User: Here are a target, a DUF1877 domain-containing protein from Cyanobacteriota, and a 64-residue minibinder. How does the starting design sit?

Target: MTVRSEVCKMNAYLIKIAQVNSESVIRSADAVQKTIKDAQNNTNRILNLDESWCGIHFVMTGEYPIPRQEALQRGISWDDDSLENVLMGGSPTQYRTKLDVARYLKPKEVAKVAEKLSNLTVKQFEEWYDPEALMEEHIPPEIWDEGSEPRGWLISYFMKLVEFYKATTASGEGLLIYID

Starting design: DPEDYIHYLARAARRNGNFSMDEYYDEFRAYLDAVSAEDGDAISPDERRRLLRALRRVLRRLQA

Predicted structure:
Amino acid sequence: MTVRSEVCKMNAYLIKIAQVNSESVIRSADAVQKTIKDAQNNTNRILNLDESWCGIHFVMTGEYPIPRQEALQRGISWDDDSLENVLMGGSPTQYRTKLDVARYLKPKEVAKVAEKLSNLTVKQFEEWYDPEALMEEHIPPEIWDEGSEPRGWLISYFMKLVEFYKATTASGEGLLIYID
Amino acid sequence: DPEDYIHYLARAARRNGNFSMDEYYDEFRAYLDAVSAEDGDAISPDERRRLLRALRRVLRRLQA
Repeated sequence: MTVRSEVCKMNAYLIKIAQVNSESVIRSADAVQKTIKDAQNNTNRILNLDESWCGIHFVMTGEYPIPRQEALQRGISWDDDSLENVLMGGSPTQYRTKLDVARYLKPKEVAKVAEKLSNLTVKQFEEWYDPEALMEEHIPPEIWDEGSEPRGWLISYFMKLVEFYKATTASGEGLLIYID
Repeated sequence: DPEDYIHYLARAARRNGNFSMDEYYDEFRAYLDAVSAEDGDAISPDERRRLLRALRRVLRRLQA
């Protein structure tokens, strides 16, 4: 049971979560909803990856993103600090989204993932960028064969993602991640 | 299914820090041959090449 066709045209969002709010976002869909609404008025607390998230995930891991619930059903697992966790990690919340549920990474989990992510340089990400593979695997938004502009677009979002994880780690915060 | 088998090989490779790309390629080719022997239409030649490229990509990430 894959949700591959369902990720088309979905955006990924990351929101910094102060540690004091950890339990409420895990336990309460209303708390997550309020967090998402409040983030619209505080843009330094939210990163909108637009549709770039599938491409970033594919370049980092070599695979199409697998939602955590589907991975569990298929018996697929990855280490706590692996790059799959950058976008597909964290504990489920009660807030349903188009792709599954919003997920929460505790501050310590953010720090582990951020350390692994920081070891992946922009140059290495560029070396792994492969528009033929991206098109072959139908990675949304399937623009990778349209010249050099999709490459720059993807790298720009990768750099923003790296900086967002770094800033979140530095402030000792968690991350709410959702695909909608 | 072949994509699940790639994940199986990836898990094995994570546990073996000095894994051989060629050994995993040989194992996967044998697996794909067995799948094709049971159902000759299961995997087209283009799909076989795609699956081998996918395995290489995943294993390269694990070596980096």

Model: Every structure and binding effect here is a computational prediction, not a measurement. The binder lays its first and third helices on a largely acidic surface. From the first, Asp4 and Arg14 form salt bridges with target Arg74 and Glu84, while His7 hydrogen-bonds to Glu63 and rests against Ile66 and Ile76. From the third, Arg50, Arg53 and Arg57 pair with target Glu136 or Glu137, and Arg57, Val58 and Arg61 gather around target Gly62. The terminal Ala64 touches target Trp128.

User: Could R57Q/R61Q boost predicted binding?

Model: No, it is predicted to reduce binding sharply. Binder Arg57 pairs with target Glu137 and hydrogen-bonds to the Gly62 backbone, while Arg61 bonds to the Val59 backbone and lies against Trp128. The shorter, uncharged glutamines yield no reliable placement, though their separate effects are unknown.

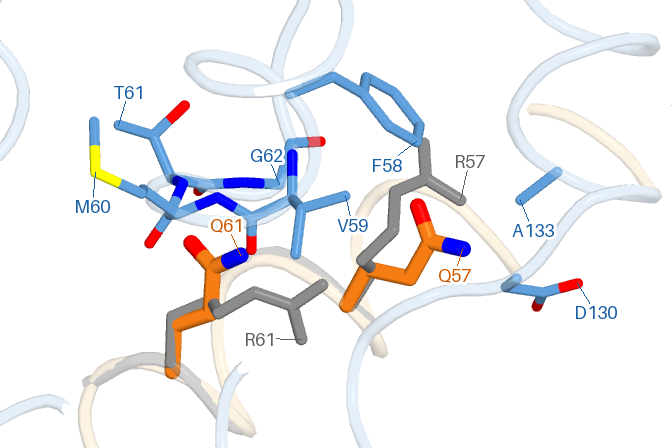
R57Q/R61Q overlaid on the earlier pose near target Phe58, Val59 and Gly62, with old side chains gray, new ones orange and target residues blue. Here and below, any dashes link polar atoms that lie close in one sampled model; some don't hold up in repeat predictions, and the text doesn't count them.

User: Choose one label for A54F: beneficial, detrimental, or neutral.

Model: Detrimental, by prediction. Binder Ala54 only grazes target Glu137, and with phenylalanine the binding arrangement becomes uncertain. The ring may be hard to accommodate among these particular neighbours.

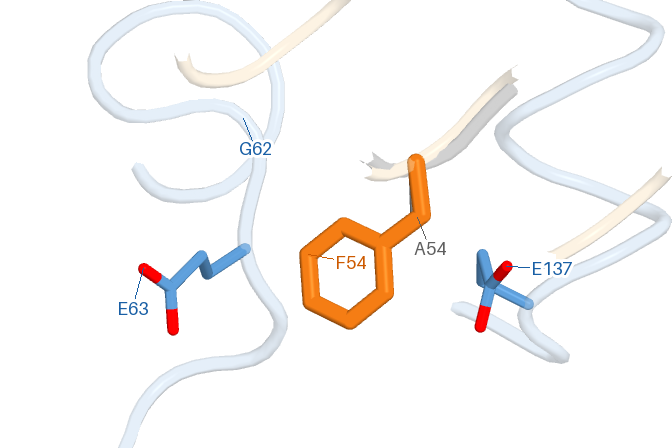
A54F near target Gly62, Glu63 and Glu137.

User: How would binding shift with H7L/R11Q/A54S/V58L?

Model: It is expected to weaken greatly. Leucine cannot make binder His7's hydrogen bond to target Glu63, and Leu58 adds bulk where valine meets Gly62 and Glu63. Binder Arg11 and Ala54 make only glancing contact. No dependable pose emerges, and no single replacement can be blamed.

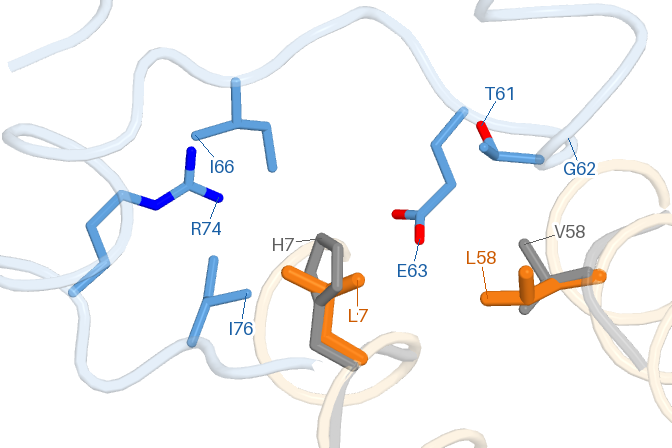
H7L and V58L overlaid on the earlier pose near target Gly62, Glu63 and Ile76.

User: Categorise E3F/A54E: affinity-enhancing, affinity-reducing, or affinity-neutral.

Model: Strongly affinity-reducing, as modelled. Binder Glu3 sits near the like-charged target Glu137. Phenylalanine removes that charge, but Glu54 introduces another where alanine brushes the same target residue. Repulsion is a plausible, unproven reason why this candidate finds no clear pose.

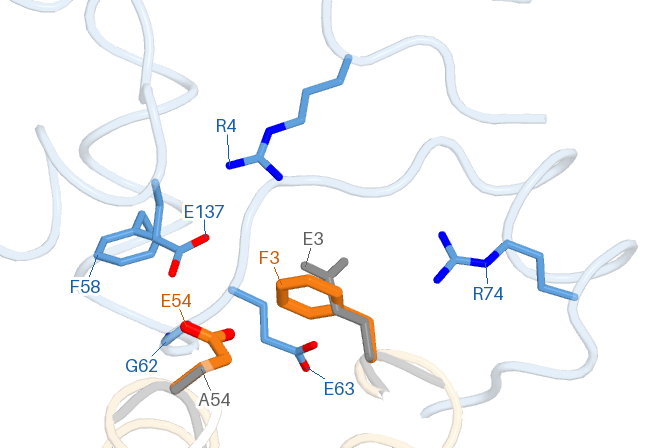
E3F/A54E overlaid on the earlier pose near target Glu63, Arg74 and Glu137.

User: Does D4W/R61T leave binding unchanged?

Model: No, predicted binding falls steeply, and the placement becomes unreliable. Tryptophan cannot keep binder Asp4's salt bridge with target Arg74, and threonine is probably too short to cover Arg61's contacts with Val59 and Trp128. Either could matter.

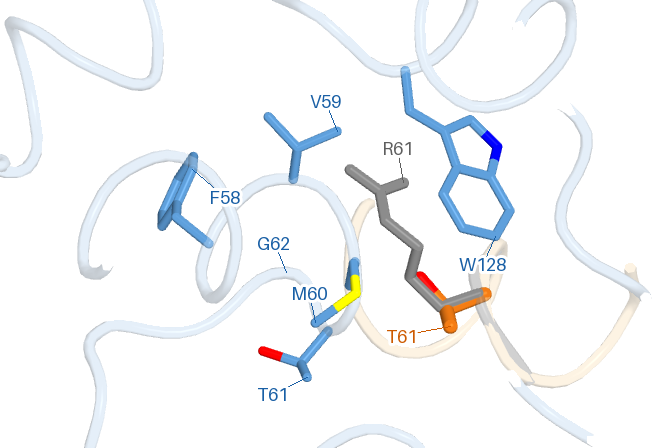
R61T overlaid on the earlier pose near target Val59, Gly62 and Trp128.

User: Could R61K strengthen predicted binding?

Model: No, modelled binding weakens severely, with no trustworthy pose. Lysine keeps the charge, so binder position 61 seems to need arginine's reach and flat guanidinium group, which suit hydrogen bonding to the target Val59 backbone while lying against Trp128.

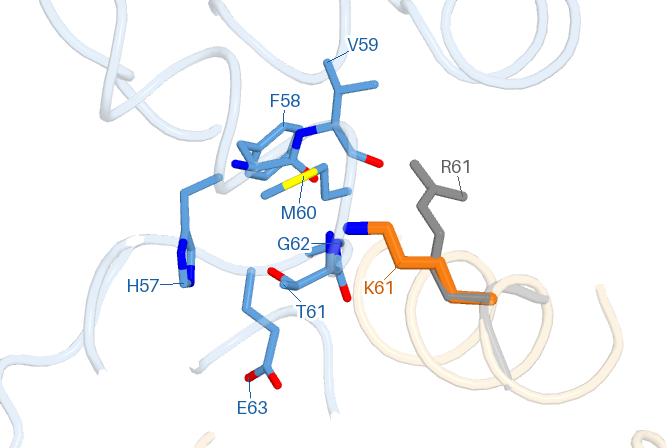
R61K overlaid on the earlier pose near target Val59, Thr61 and Gly62.

User: Is H7D/V58I beneficial, detrimental, or neutral?

Model: Highly detrimental, in the prediction. Aspartate would put a negative charge where binder His7 bonds to target Glu63, and isoleucine enlarges Val58 beside Gly62. Repulsion or crowding could explain the unsettled pose.

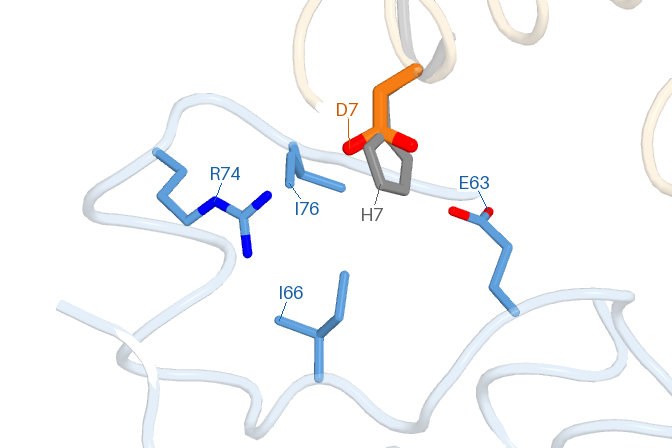
H7D overlaid on the earlier pose near target Glu63, Ile66 and Ile76.

User: What would R14N do to binding?

Model: It is predicted to weaken it drastically. Binder Arg14 forms a salt bridge with target Glu84, which short, neutral asparagine cannot reproduce, and no convincing pose remains. A long positive side chain appears to suit this acidic patch.

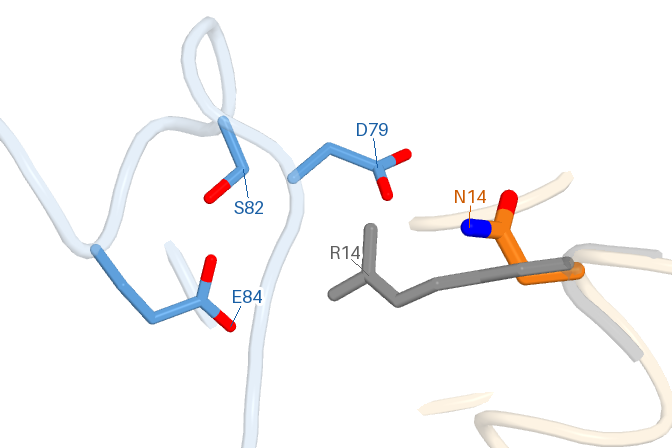
R14N overlaid on the earlier pose near target Asp79, Ser82 and Glu84.

User: How would you categorise R11A/R53F for affinity?

Model: Predicted to be strongly affinity-reducing. Phenylalanine cannot keep binder Arg53's salt bridge with target Glu136, and alanine trims Arg11, which skims Gly75 and Ser77. The placement becomes doubtful, but the two effects cannot be separated.

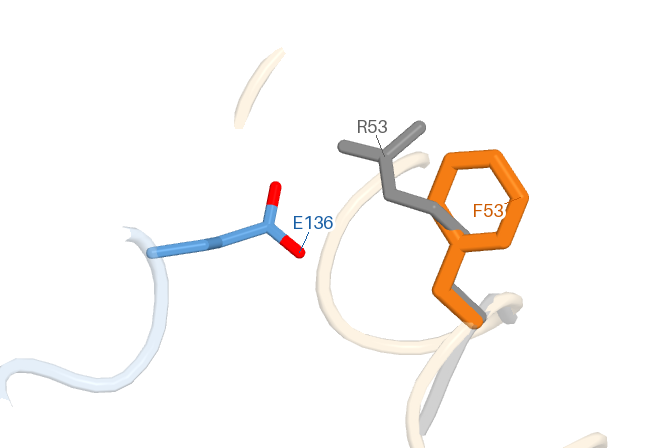
R53F overlaid on the earlier pose near target Glu136.

User: Does R11S leave binding as it is?

Model: No, computed binding drops sharply, without a reliable pose. Binder Arg11's faint contacts with target Gly75 and Ser77 do not explain this. Its charge may help attract the acidic surface, or it may support the binder's own helix.

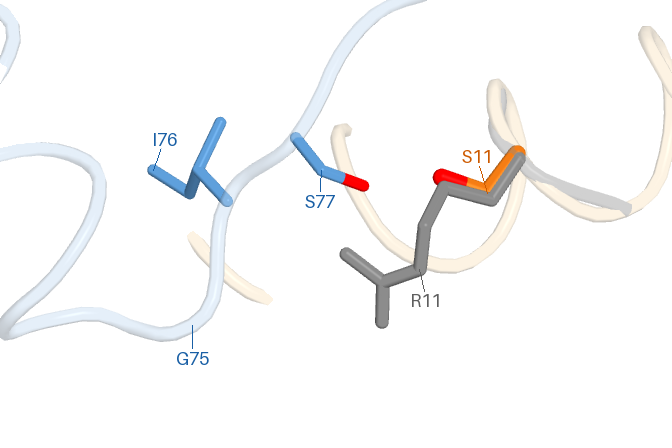
R11S overlaid on the earlier pose near target Gly75, Ile76 and Ser77.

User: Could A64L boost predicted binding?

Model: Yes, it is expected to. Binder Ala64 touches only target Trp128, whereas leucine also reaches Leu120. The larger nonpolar side chain probably covers more of this hydrophobic patch. This candidate becomes the working design.

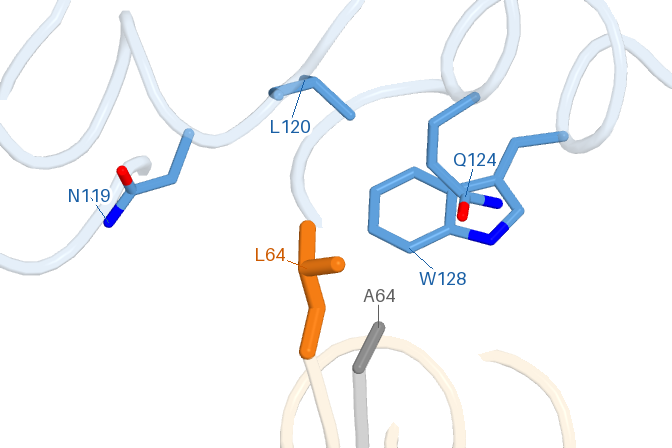
A64L near target Asn119, Leu120 and Trp128.

User: Which label fits D1S/V58K: beneficial, detrimental, or neutral?

Model: Beneficial, by prediction, and both replacements carry forward. Binder Val58 rests on target Gly62 and Glu63; lysine stays against Glu63 and forms salt bridges with it and Glu84. Meanwhile, binder Arg14 loses its bridge to Glu84, and Arg57 trades packing on Gly62 for Ala133. Binder position 1 makes no lasting contact either way, so Lys58 is the likelier contributor, though it is not tested alone.

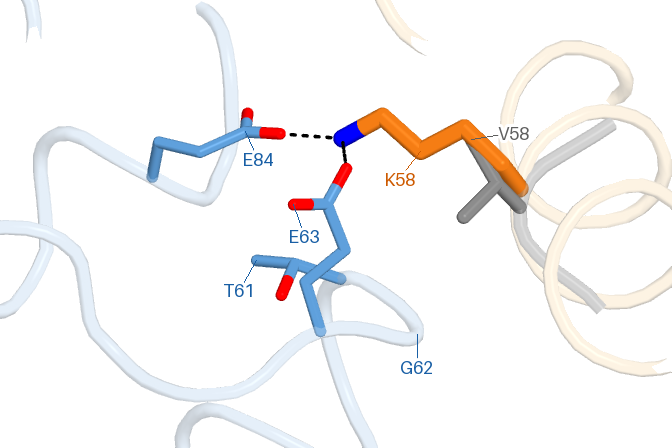
V58K near target Gly62, Glu63 and Glu84.

User: How would binding shift if the working design took on H7R/R14K/S36E/A54F?

Model: It is predicted to strengthen, and all four are kept. Binder Arg7 turns histidine's hydrogen bond with target Glu63 into a salt bridge and still touches Ile76, although it nears the like-charged Arg74. Lys14 pairs with target Asp79, which Arg14 only brushes in the preceding design. Phe54 rests against Glu63, where alanine has no steady contact, and position 36 stays off the target. Binder Asp4 loses its bridge to Arg74, and Arg57 returns from Ala133 to Gly62.

No replacement earns the credit alone. Since A54F is unfavorable in the starting design, its effect may depend on its neighbours.

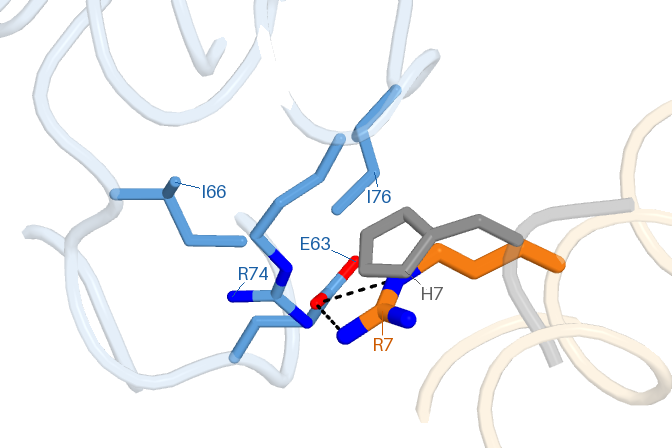
H7R near target Glu63, Arg74 and Ile76.

User: Is R7E/R57I affinity-enhancing, affinity-reducing, or affinity-neutral?

Model: Strongly affinity-reducing, as computed, with no dependable pose. Glutamate reverses binder Arg7's charge beside target Glu63. Isoleucine's side chain cannot make Arg57's hydrogen bond to the Gly62 backbone and may fit Phe58 less well. Both could contribute.

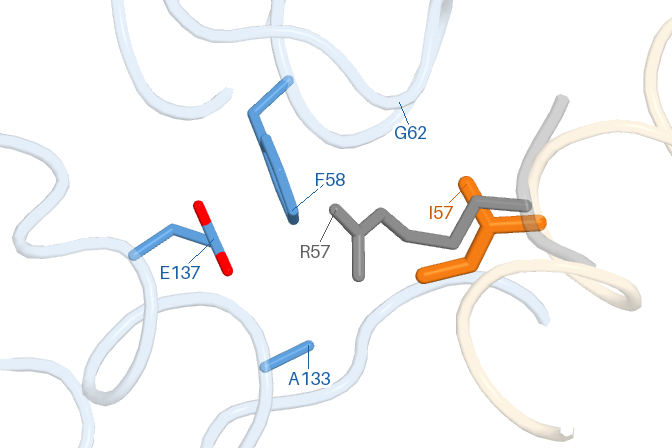
R57I near target Phe58, Gly62 and Glu137.

User: Does R56L/R60A leave binding unchanged?

Model: No, predicted binding goes up, and the pair joins the working design. Binder position 56 has no persistent target contact before or after. Arg60 grazes target Glu127 and Trp128, and alanine grazes only Trp128. The contacts do not explain the gain, though less charge crowding along this arginine-rich helix might.

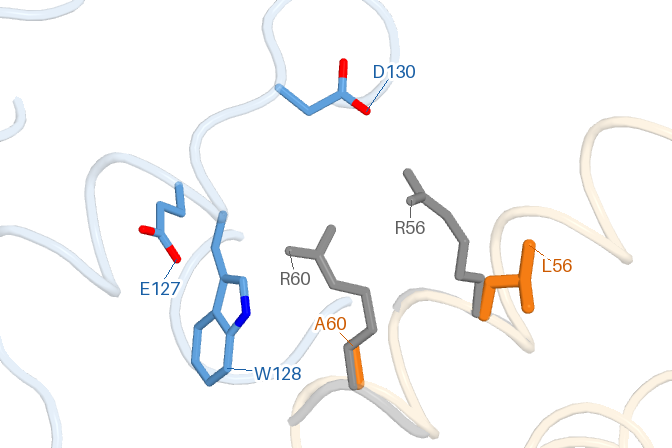
R56L/R60A near target Glu127, Trp128 and Asp130.

User: Could R49G/Q63H boost predicted binding?

Model: No, computed binding stays about level, so neither replacement is kept. Neither binder position holds a steady target contact, before or after. Binder Arg53 loses a salt bridge that the working design makes with target Asp130, at little apparent cost.

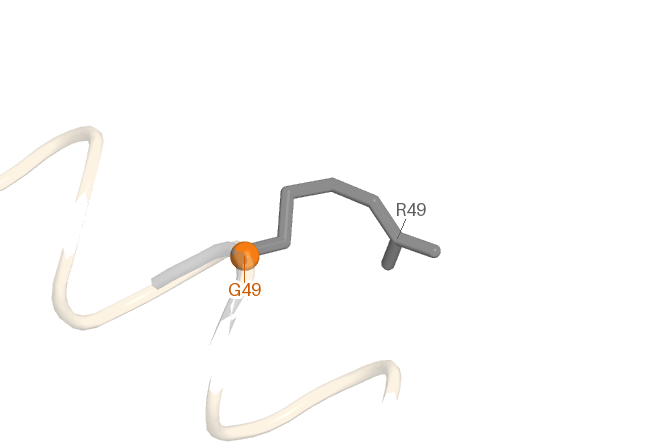
R49G, with no target residue close enough to be drawn.

User: Which design is best overall?

Model: The one carrying D1S/H7R/R14K/S36E/A54F/R56L/V58K/R60A/A64L. It is predicted to bind far better than the start, with a confidently modelled interface.

Final design: SPEDYIRYLARAAKRNGNFSMDEYYDEFRAYLDAVEAEDGDAISPDERRRLLRFLLRKLARLQL

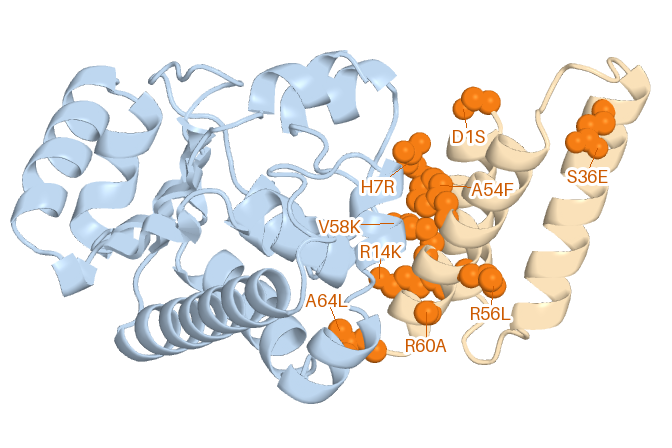
The whole final complex, with the target pale blue, the binder pale orange and side chains that differ from the start as orange spheres.

User: What does this target want from a binder?

Model: The predictions favor long, positive side chains facing its acidic residues. Binder Arg7 and Lys58 meet target Glu63, Lys58 also reaches Glu84, and Lys14 meets Asp79. Binder Arg50 and Arg57 pair with Glu137, and Arg53 with Asp130 and Glu136. Arg57 and Arg61 also hydrogen-bond to the target backbone at Gly62 and Val59, and at position 61 even lysine is a poor substitute.

Nonpolar bulk is favored at binder position 64, where leucine ends up against target Leu83, Asn119, Leu120 and Trp128. Phe54 fits against Glu63, but is supported only alongside other replacements.

The predictions argue against shortening Arg61, putting a short neutral residue at 14, or dropping Arg11 despite its slight contact. With less certainty, since these changes come in combinations, they also disfavor acids at binder positions 7 and 54 and uncharged residues at 53 and 57.